Researcher: The target is a bacterial RelE/ParE family toxin from a type II toxin-antitoxin system: MAVKFRDSWLGQFYENDTTHRKTPKNIETALFRKIQILDAANKESDLKAPPGNRYERLIGKLHGWSSVRVNKQYRLIFCWEENIAKSTYLDPHVYRG

The starting binder is this nanobody: ELQLVESGGGLVQAGGSLTVSCAASGFTLRKSASGWSRQAPGKERELVAAILFRGTTEYADTVKGRFTISRDNAKNTLYLQMNSLKPEDTAMYYCAASKLVPAPGEPPEFDYWGQGTQVTVSG

Co-folded model of the target and the binder:
Amino acid sequence: MAVKFRDSWLGQFYENDTTHRKTPKNIETALFRKIQILDAANKESDLKAPPGNRYERLIGKLHGWSSVRVNKQYRLIFCWEENIAKSTYLDPHVYRG
Amino acid sequence: ELQLVESGGGLVQAGGSLTVSCAASGFTLRKSASGWSRQAPGKERELVAAILFRGTTEYADTVKGRFTISRDNAKNTLYLQMNSLKPEDTAMYYCAASKLVPAPGEPPEFDYWGQGTQVTVSG
């Protein structure tokens, strides 16, 4: 159970409670919670619940990467390897429902 | 092992003050919502105070202005300072914490509980 970050500011946000200008202020609680879910996961199937995660293995240019939803405008992208989310980063994304 | 251990309970006269504390081990209170609930004999457990993500505090109406919750992140310890105590504050006081910060707009849901510390207010 662990999470590793591509970007140091995101790691500092999660581990050190550091505010950074790249962190959209209106999503901080949702972002922190979603990172906690990645950190706590023991296996890939853990990422499929709750359904609001919208867990996906990505295709095309992002083949080999996975994502979970933060909100309507953001997702976390990461590689799921050795039961750990690695190289995790925040990505702007519009979900259509 | 995840543990929450309360201490500092005791007997106090009405109008008095008391501080109870809760030491957490096996997890980090800063990454959690945490708080105090109490249960008097024959009554349901009720939330007294909570400290949320980034330090926002919430209190039950019955204790507002009298009780103060705080967290010492360096000691991984939660506190409840209780002033102007009344006999109706008599209860077993439980420390609690969540695995996750609450979803936006939702109340905290506690996953871990201590064994409690008794507070008895006489007079």
């Amino acid at each position: 159970m662990a999470v590793k970050f591509r970007d140091s500011w995101l790691g500092q946000f999660y581990e050190n409670d550091t505010t950074h200008r790249k962190t959209p202020k209106n999503i901080e609680t949702a972002l922190f919670r979603k990172i906690q879910i990645l950190d706590a996961a023991n296996k890939e199937s853990d990422l499929k619940a709750p359904p609001g995660n919208r867990y996906e293995r990505l295709i095309g240019k992002l083949h080999g990467w996975s994502s979970v939803r933060v909100n309507k405008q953001y997702r976390l992208i990461f590689c799921w390897e050795e039961n750990i989310a690695k190289s995790t980063y925040l990505d702007p994304h519009v979900y259509r429902g | 092992e995840l543990q929450l251990v309360e201490s500092g309970g005791g007997l106090v006269q009405a109008g008095g003050s008391l501080t109870v504390s809760c030491a957490a081990s096996g997890f980090t209170l800063r990454k959690s919502a945490s708080g105090w609930s109490r249960q008097a004999p024959g009554k349901e457990r009720e939330l007294v105070a909570a400290i949320l993500f980034r330090g926002t505090t919430e209190y039950a109406d019955t204790v507002k202005g009298r009780f103060t919750i705080s967290r010492d992140n360096a000691k991984n310890t939660l506190y409840l300072q209780m002033n102007s105590l009344k006999p109706e504050d008599t209860a077993m006081y439980y420390c609690a914490a969540s695995k996750l910060v609450p979803a936006p707009g939702e109340p905290p849901e506690f996953d871990y509980w201590g064994q409690g510390t008794q507070v008895t207010v006489s007079g």

Where do they meet?

Modeller: On the target's helical residues 13 to 15, the loop from Asn16 to Thr19, and a helical face from Glu28 to Ala40. Numbering is sequential along each chain, not an antibody scheme. All structures and outcomes here are predictions, with no affinity measurements behind them.

The binder's Arg30 and Lys31, in CDR1, lie by the target's Glu15. In CDR2, Phe53 rests against the helical face and Arg54 forms a salt bridge with target Asp17. CDR3 follows the helix, where the Val101 backbone hydrogen-bonds to target Arg33 and Gln36. Each step is compared with the template, the best design so far.

Researcher: What do L100I and P104G do?

Modeller: Together they score below the template. In the template, binder Leu100 lies against target Arg33 and Gln36, and binder Pro104 against target Ala30. The variant has no reliable pose. Glycine may loosen CDR3, but the edits cannot be separated.

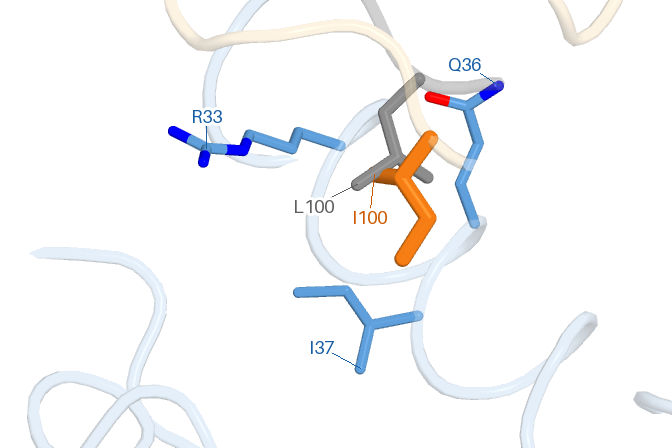
L100I beside target Arg33, Gln36 and Ile37, with the old side chain gray, the new one orange and target residues blue. In every panel, a dashed line is a polar contact in that particular model; the discussion ignores those that don't recur across predictions.

Researcher: And R30N?

Modeller: It is predicted to be harmful. Binder Arg30 hydrogen-bonds to the target backbone at Tyr14 and Glu15 and touches Asp17. Asparagine may be too short to do the same, though there is no dependable pose to check.

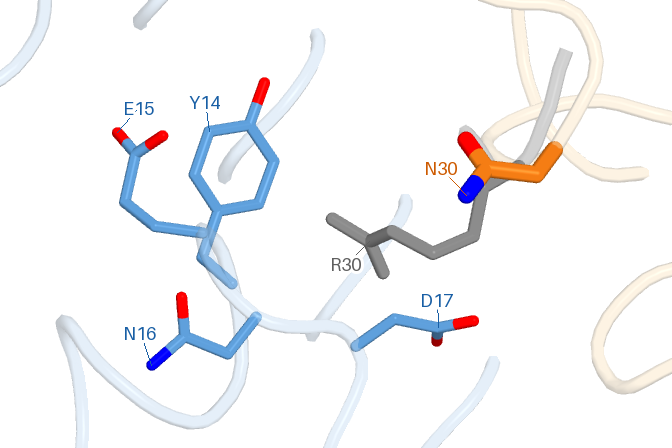
R30N with target Tyr14, Glu15, Asn16 and Asp17.

Researcher: What about K31V?

Modeller: It comes out behind in the prediction. Binder Lys31 forms a salt bridge with target Glu15 and lies along Tyr14 and Phe32. The variant's placement is uncertain, but valine lacks both the charge and the reach, which probably matters.

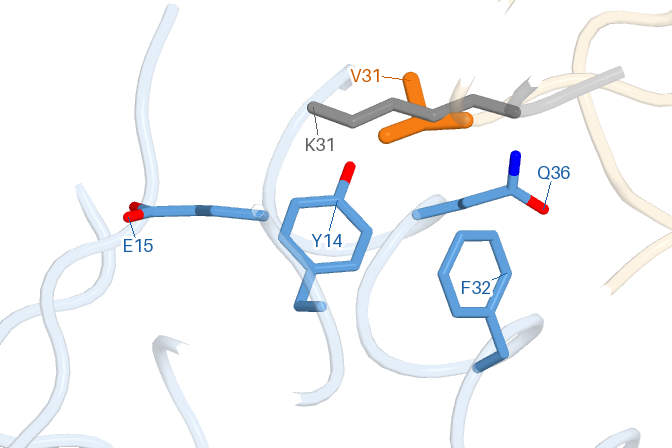
K31V with target Tyr14, Glu15, Phe32 and Gln36.

Researcher: How does R30K fare with F53M?

Modeller: The pair scores below the template. Lysine keeps arginine's charge with fewer hydrogen-bonding options, while methionine replaces a ring resting on target Glu28, Thr29 and Phe32. Either could be responsible, and no trustworthy pose emerges.

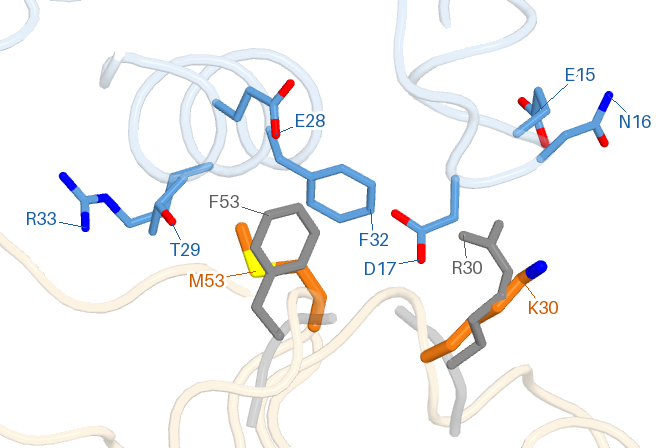
F53M and R30K with target Glu15 to Asp17, Glu28, Thr29, Phe32 and Arg33.

Researcher: And K31F with L100K?

Modeller: That step is predicted to be very harmful. It removes the charge paired with target Glu15 and puts a positive one near target Arg33. Lost attraction and added repulsion are plausible causes, although the binder cannot be placed with confidence.

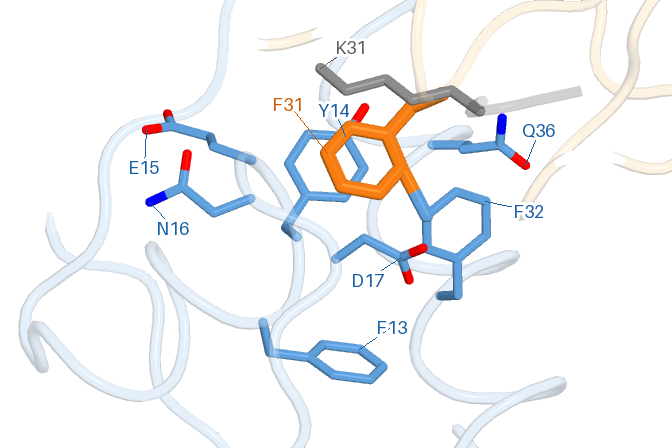
K31F with target Phe13 to Asp17, Phe32 and Gln36.

Researcher: What happens with R30W and L100F?

Modeller: They score far above the template, and both are carried forward. Binder Trp30 gives up arginine's hydrogen bonds and spreads across target Glu15, Asn16, Asp17 and Phe32. Binder Phe100 meets target Gln36 and Ala40, where leucine met Arg33 and Gln36. The broad rings probably bury more surface, but neither can take sole credit.

Nearby, binder Arg54 moves its hydrogen bond from target Thr19 to the Thr18 backbone, framework Asn73 gains one to target Asp17, and binder Val101 reaches target Thr29. Binder Lys31 loses touch with target Tyr14.

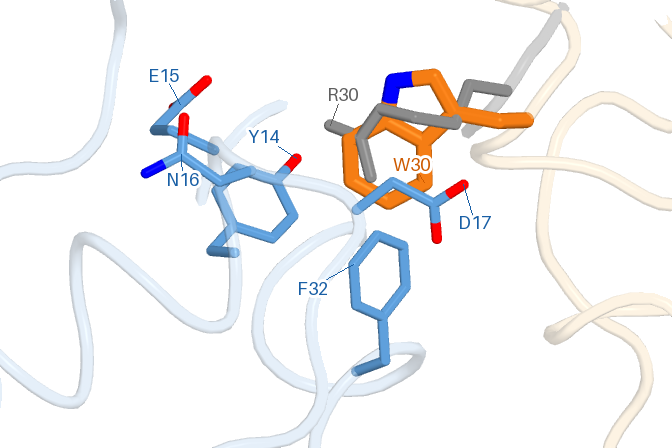
R30W with target Tyr14 to Asp17 and Phe32.

Researcher: From that template, what about W30S and P104D?

Modeller: They come out far behind in the prediction. Binder Ser30 makes no lasting contact, and Asp104 only grazes target Thr29 and Ala30. The new contacts of binder Asn73 and Val101 also disappear. Lost packing in both loops is a likely cause.

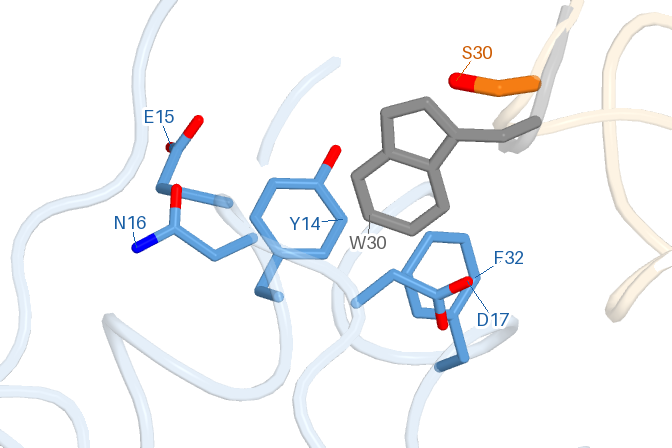
W30S with target Tyr14 to Asp17 and Phe32.

Researcher: And W30N with A103W?

Modeller: These score far below the template. Asparagine offers much less surface than tryptophan, and a bulky residue at binder position 103 may crowd target Arg33, which alanine touches. Without a reliable pose, both ideas remain guesses.

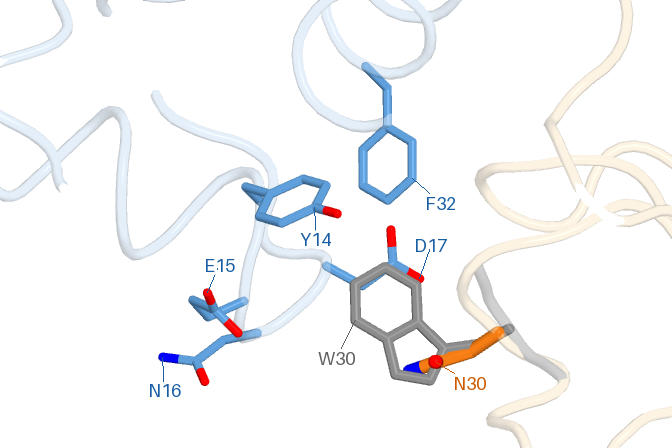
W30N with target Tyr14 to Asp17 and Phe32.

Researcher: What of W30Y and P102W?

Modeller: The pair is predicted to be harmful. Binder Tyr30 hydrogen-bonds to the target's Glu15 backbone and touches Asp17, but loses Asn16 and Phe32. Binder Trp102 only brushes the helix, as proline does, while Ala103 and Pro104 lose their contacts. Either loop could account for the drop.

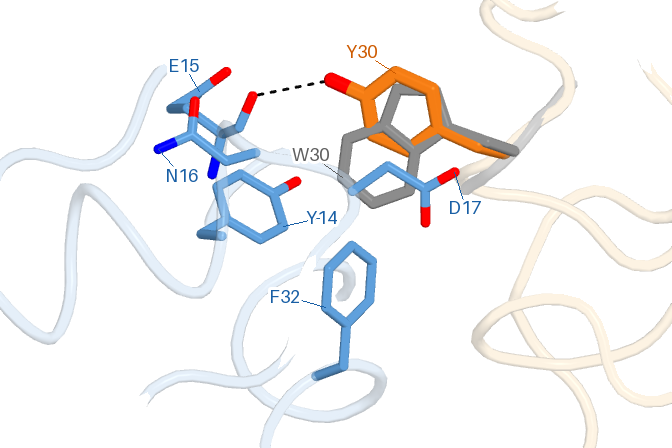
W30Y with target Tyr14 to Asp17 and Phe32.

Researcher: How does K31I do?

Modeller: It comes out far behind in the prediction. No dependable pose is available, but isoleucine cannot keep the salt bridge to target Glu15. As with valine, a hydrophobic side chain seems a poor substitute, even beside target Phe32.

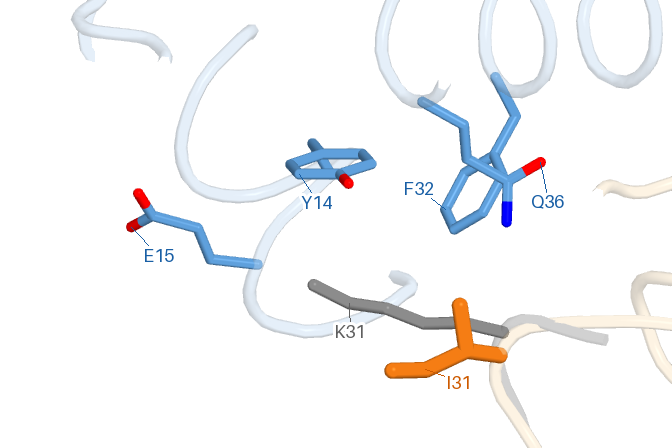
K31I with target Tyr14, Glu15, Phe32 and Gln36.

Researcher: And W30R with A103G?

Modeller: They are predicted to be very harmful. Binder Arg30 recovers its hydrogen bonds to the target backbone but misses Asn16 and Phe32, and binder Gly103 scarcely reaches target Arg33. The contacts that binder Arg54, Asn73 and Val101 gained earlier revert. Since binder Phe100 remains, this suggests Trp30 matters, although the glycine clouds the comparison.

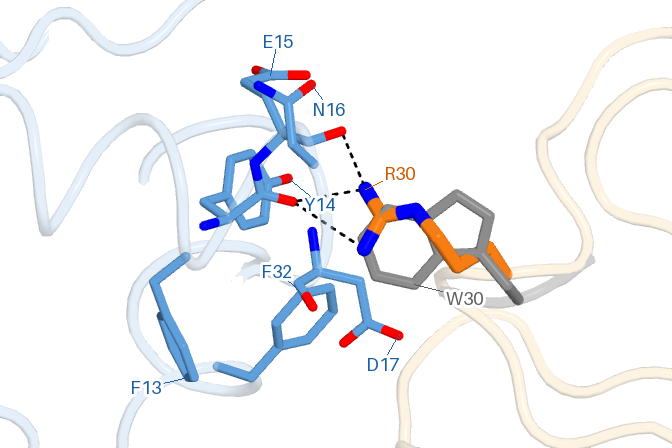
W30R with target Phe13 to Asp17 and Phe32.

Researcher: What does T28E do?

Modeller: It is predicted to be helpful and joins the template. Binder Thr28 has no steady contact, and the glutamate replacing it sits near target Glu15. Like charges should repel, so the contacts do not explain this gain.

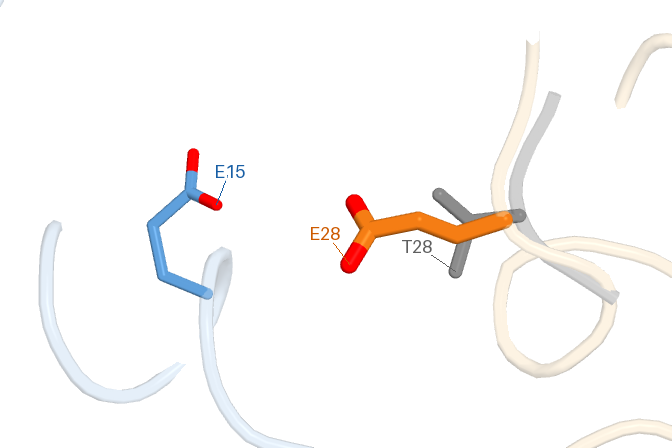
T28E with target Glu15.

Researcher: And F100T?

Modeller: It scores below the template. In this template, binder Phe100 covers target Arg33, Gln36, Ile37 and Ala40. Threonine hydrogen-bonds to Arg33 and touches Gln36 but misses the two hydrophobic residues, a loss the new bond apparently cannot repay.

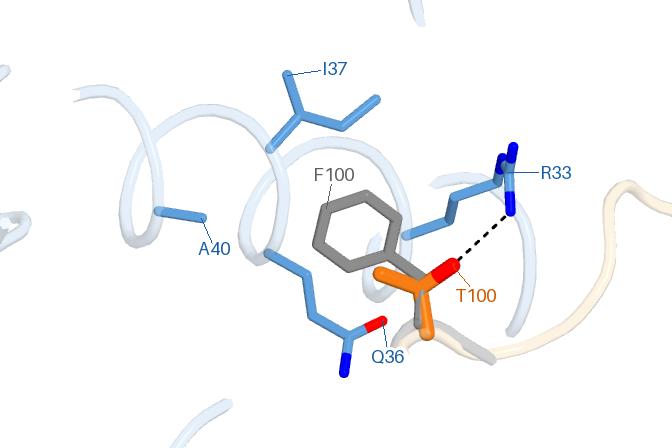
F100T with target Arg33, Gln36, Ile37 and Ala40.

Researcher: How about W30F with V101L?

Modeller: They come out far behind in the prediction. Binder Phe30 keeps target Glu15, Asn16 and Asp17 but not Phe32. Binder Leu101 retains the backbone hydrogen bonds but loses target Thr29. Binder Arg54 also loses a salt bridge that the template makes to target Glu28. New contacts with target Phe13 and Tyr14 seem not to compensate.

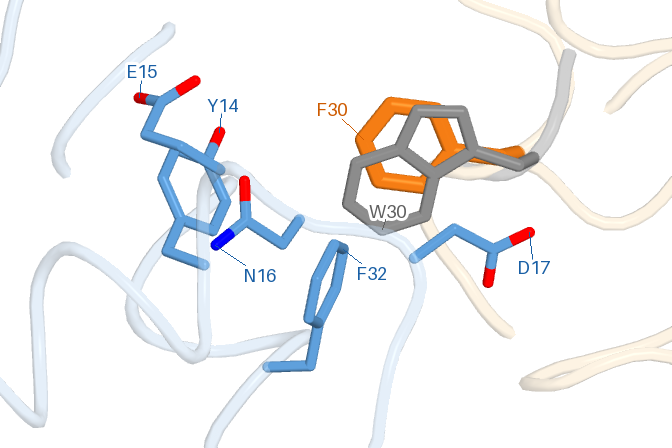
W30F with target Tyr14 to Asp17 and Phe32.

Researcher: And F100I with P102Q?

Modeller: The pair is predicted to be harmless, scoring about level, so the template stays. Binder Ile100 touches only target Arg33 and Gln36, while binder Gln102, like proline, skims target Thr29 and Arg33. The contacts leave unclear why the smaller footprint has no apparent cost.

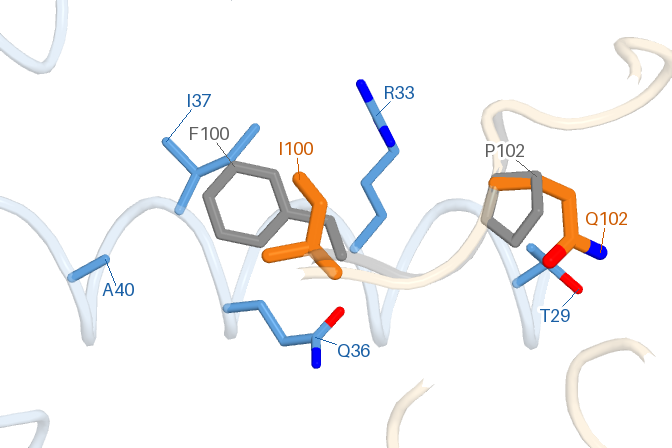
F100I and P102Q with target Thr29, Arg33, Gln36, Ile37 and Ala40.

Researcher: What about F53T and P104I?

Modeller: They score far below the template. Where binder Phe53 rests on target Glu28, Thr29 and Phe32, threonine merely grazes Asp17 and Phe32. Binder Ile104 loses proline's contact with target Ala30, and binder Arg54 stops packing against target Asp17 and Glu28. The ring may also support its neighbour, but neither edit is isolated.

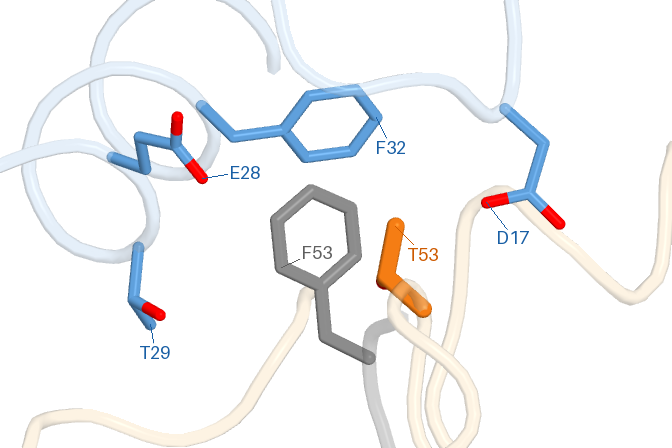
F53T with target Asp17, Glu28, Thr29 and Phe32.

Researcher: Which design is best overall?

Modeller: The one carrying T28E, R30W and L100F: ELQLVESGGGLVQAGGSLTVSCAASGFELWKSASGWSRQAPGKERELVAAILFRGTTEYADTVKGRFTISRDNAKNTLYLQMNSLKPEDTAMYYCAASKFVPAPGEPPEFDYWGQGTQVTVSG

It scores far above the start, with moderate confidence in the predicted interface.

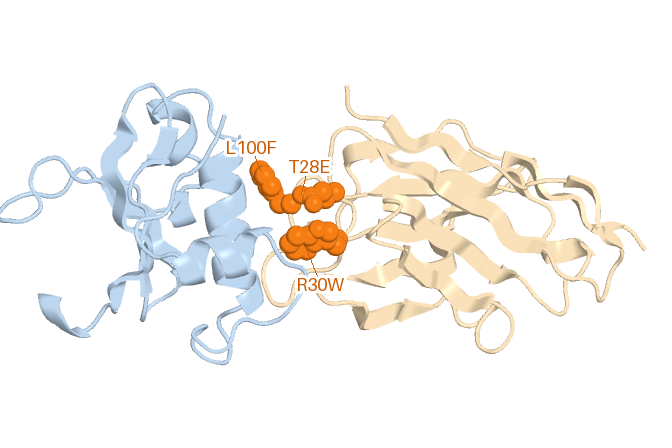
The final complex, with the target pale blue, the binder pale orange and side chains that differ from the start as orange spheres.

Researcher: So what does this target want from a binder?

Modeller: The predictions favor broad packing around target Phe32, with positive partners for the acids nearby. In CDR1, that means Trp30 spanning the target's loop and helix, and Lys31 pairing with target Glu15. Glutamate at binder position 28 is also favored, for unclear reasons.

In CDR2, the best design keeps the Phe53 ring against the helix and Arg54 paired with target Asp17 and Glu28. Framework Arg71 and Asn73 also engage that aspartate. In CDR3, it has hydrophobic Phe100, for which isoleucine may serve, the backbone hydrogen bonds of Val101, and compact Ala103 and Pro104.

The predictions argue against hydrophobic replacements for binder Lys31 and small polar residues at binder positions 30 and 100. Every step altering binder position 53, 101, 103 or 104 also falls behind, but always alongside another edit, so those preferences are less certain.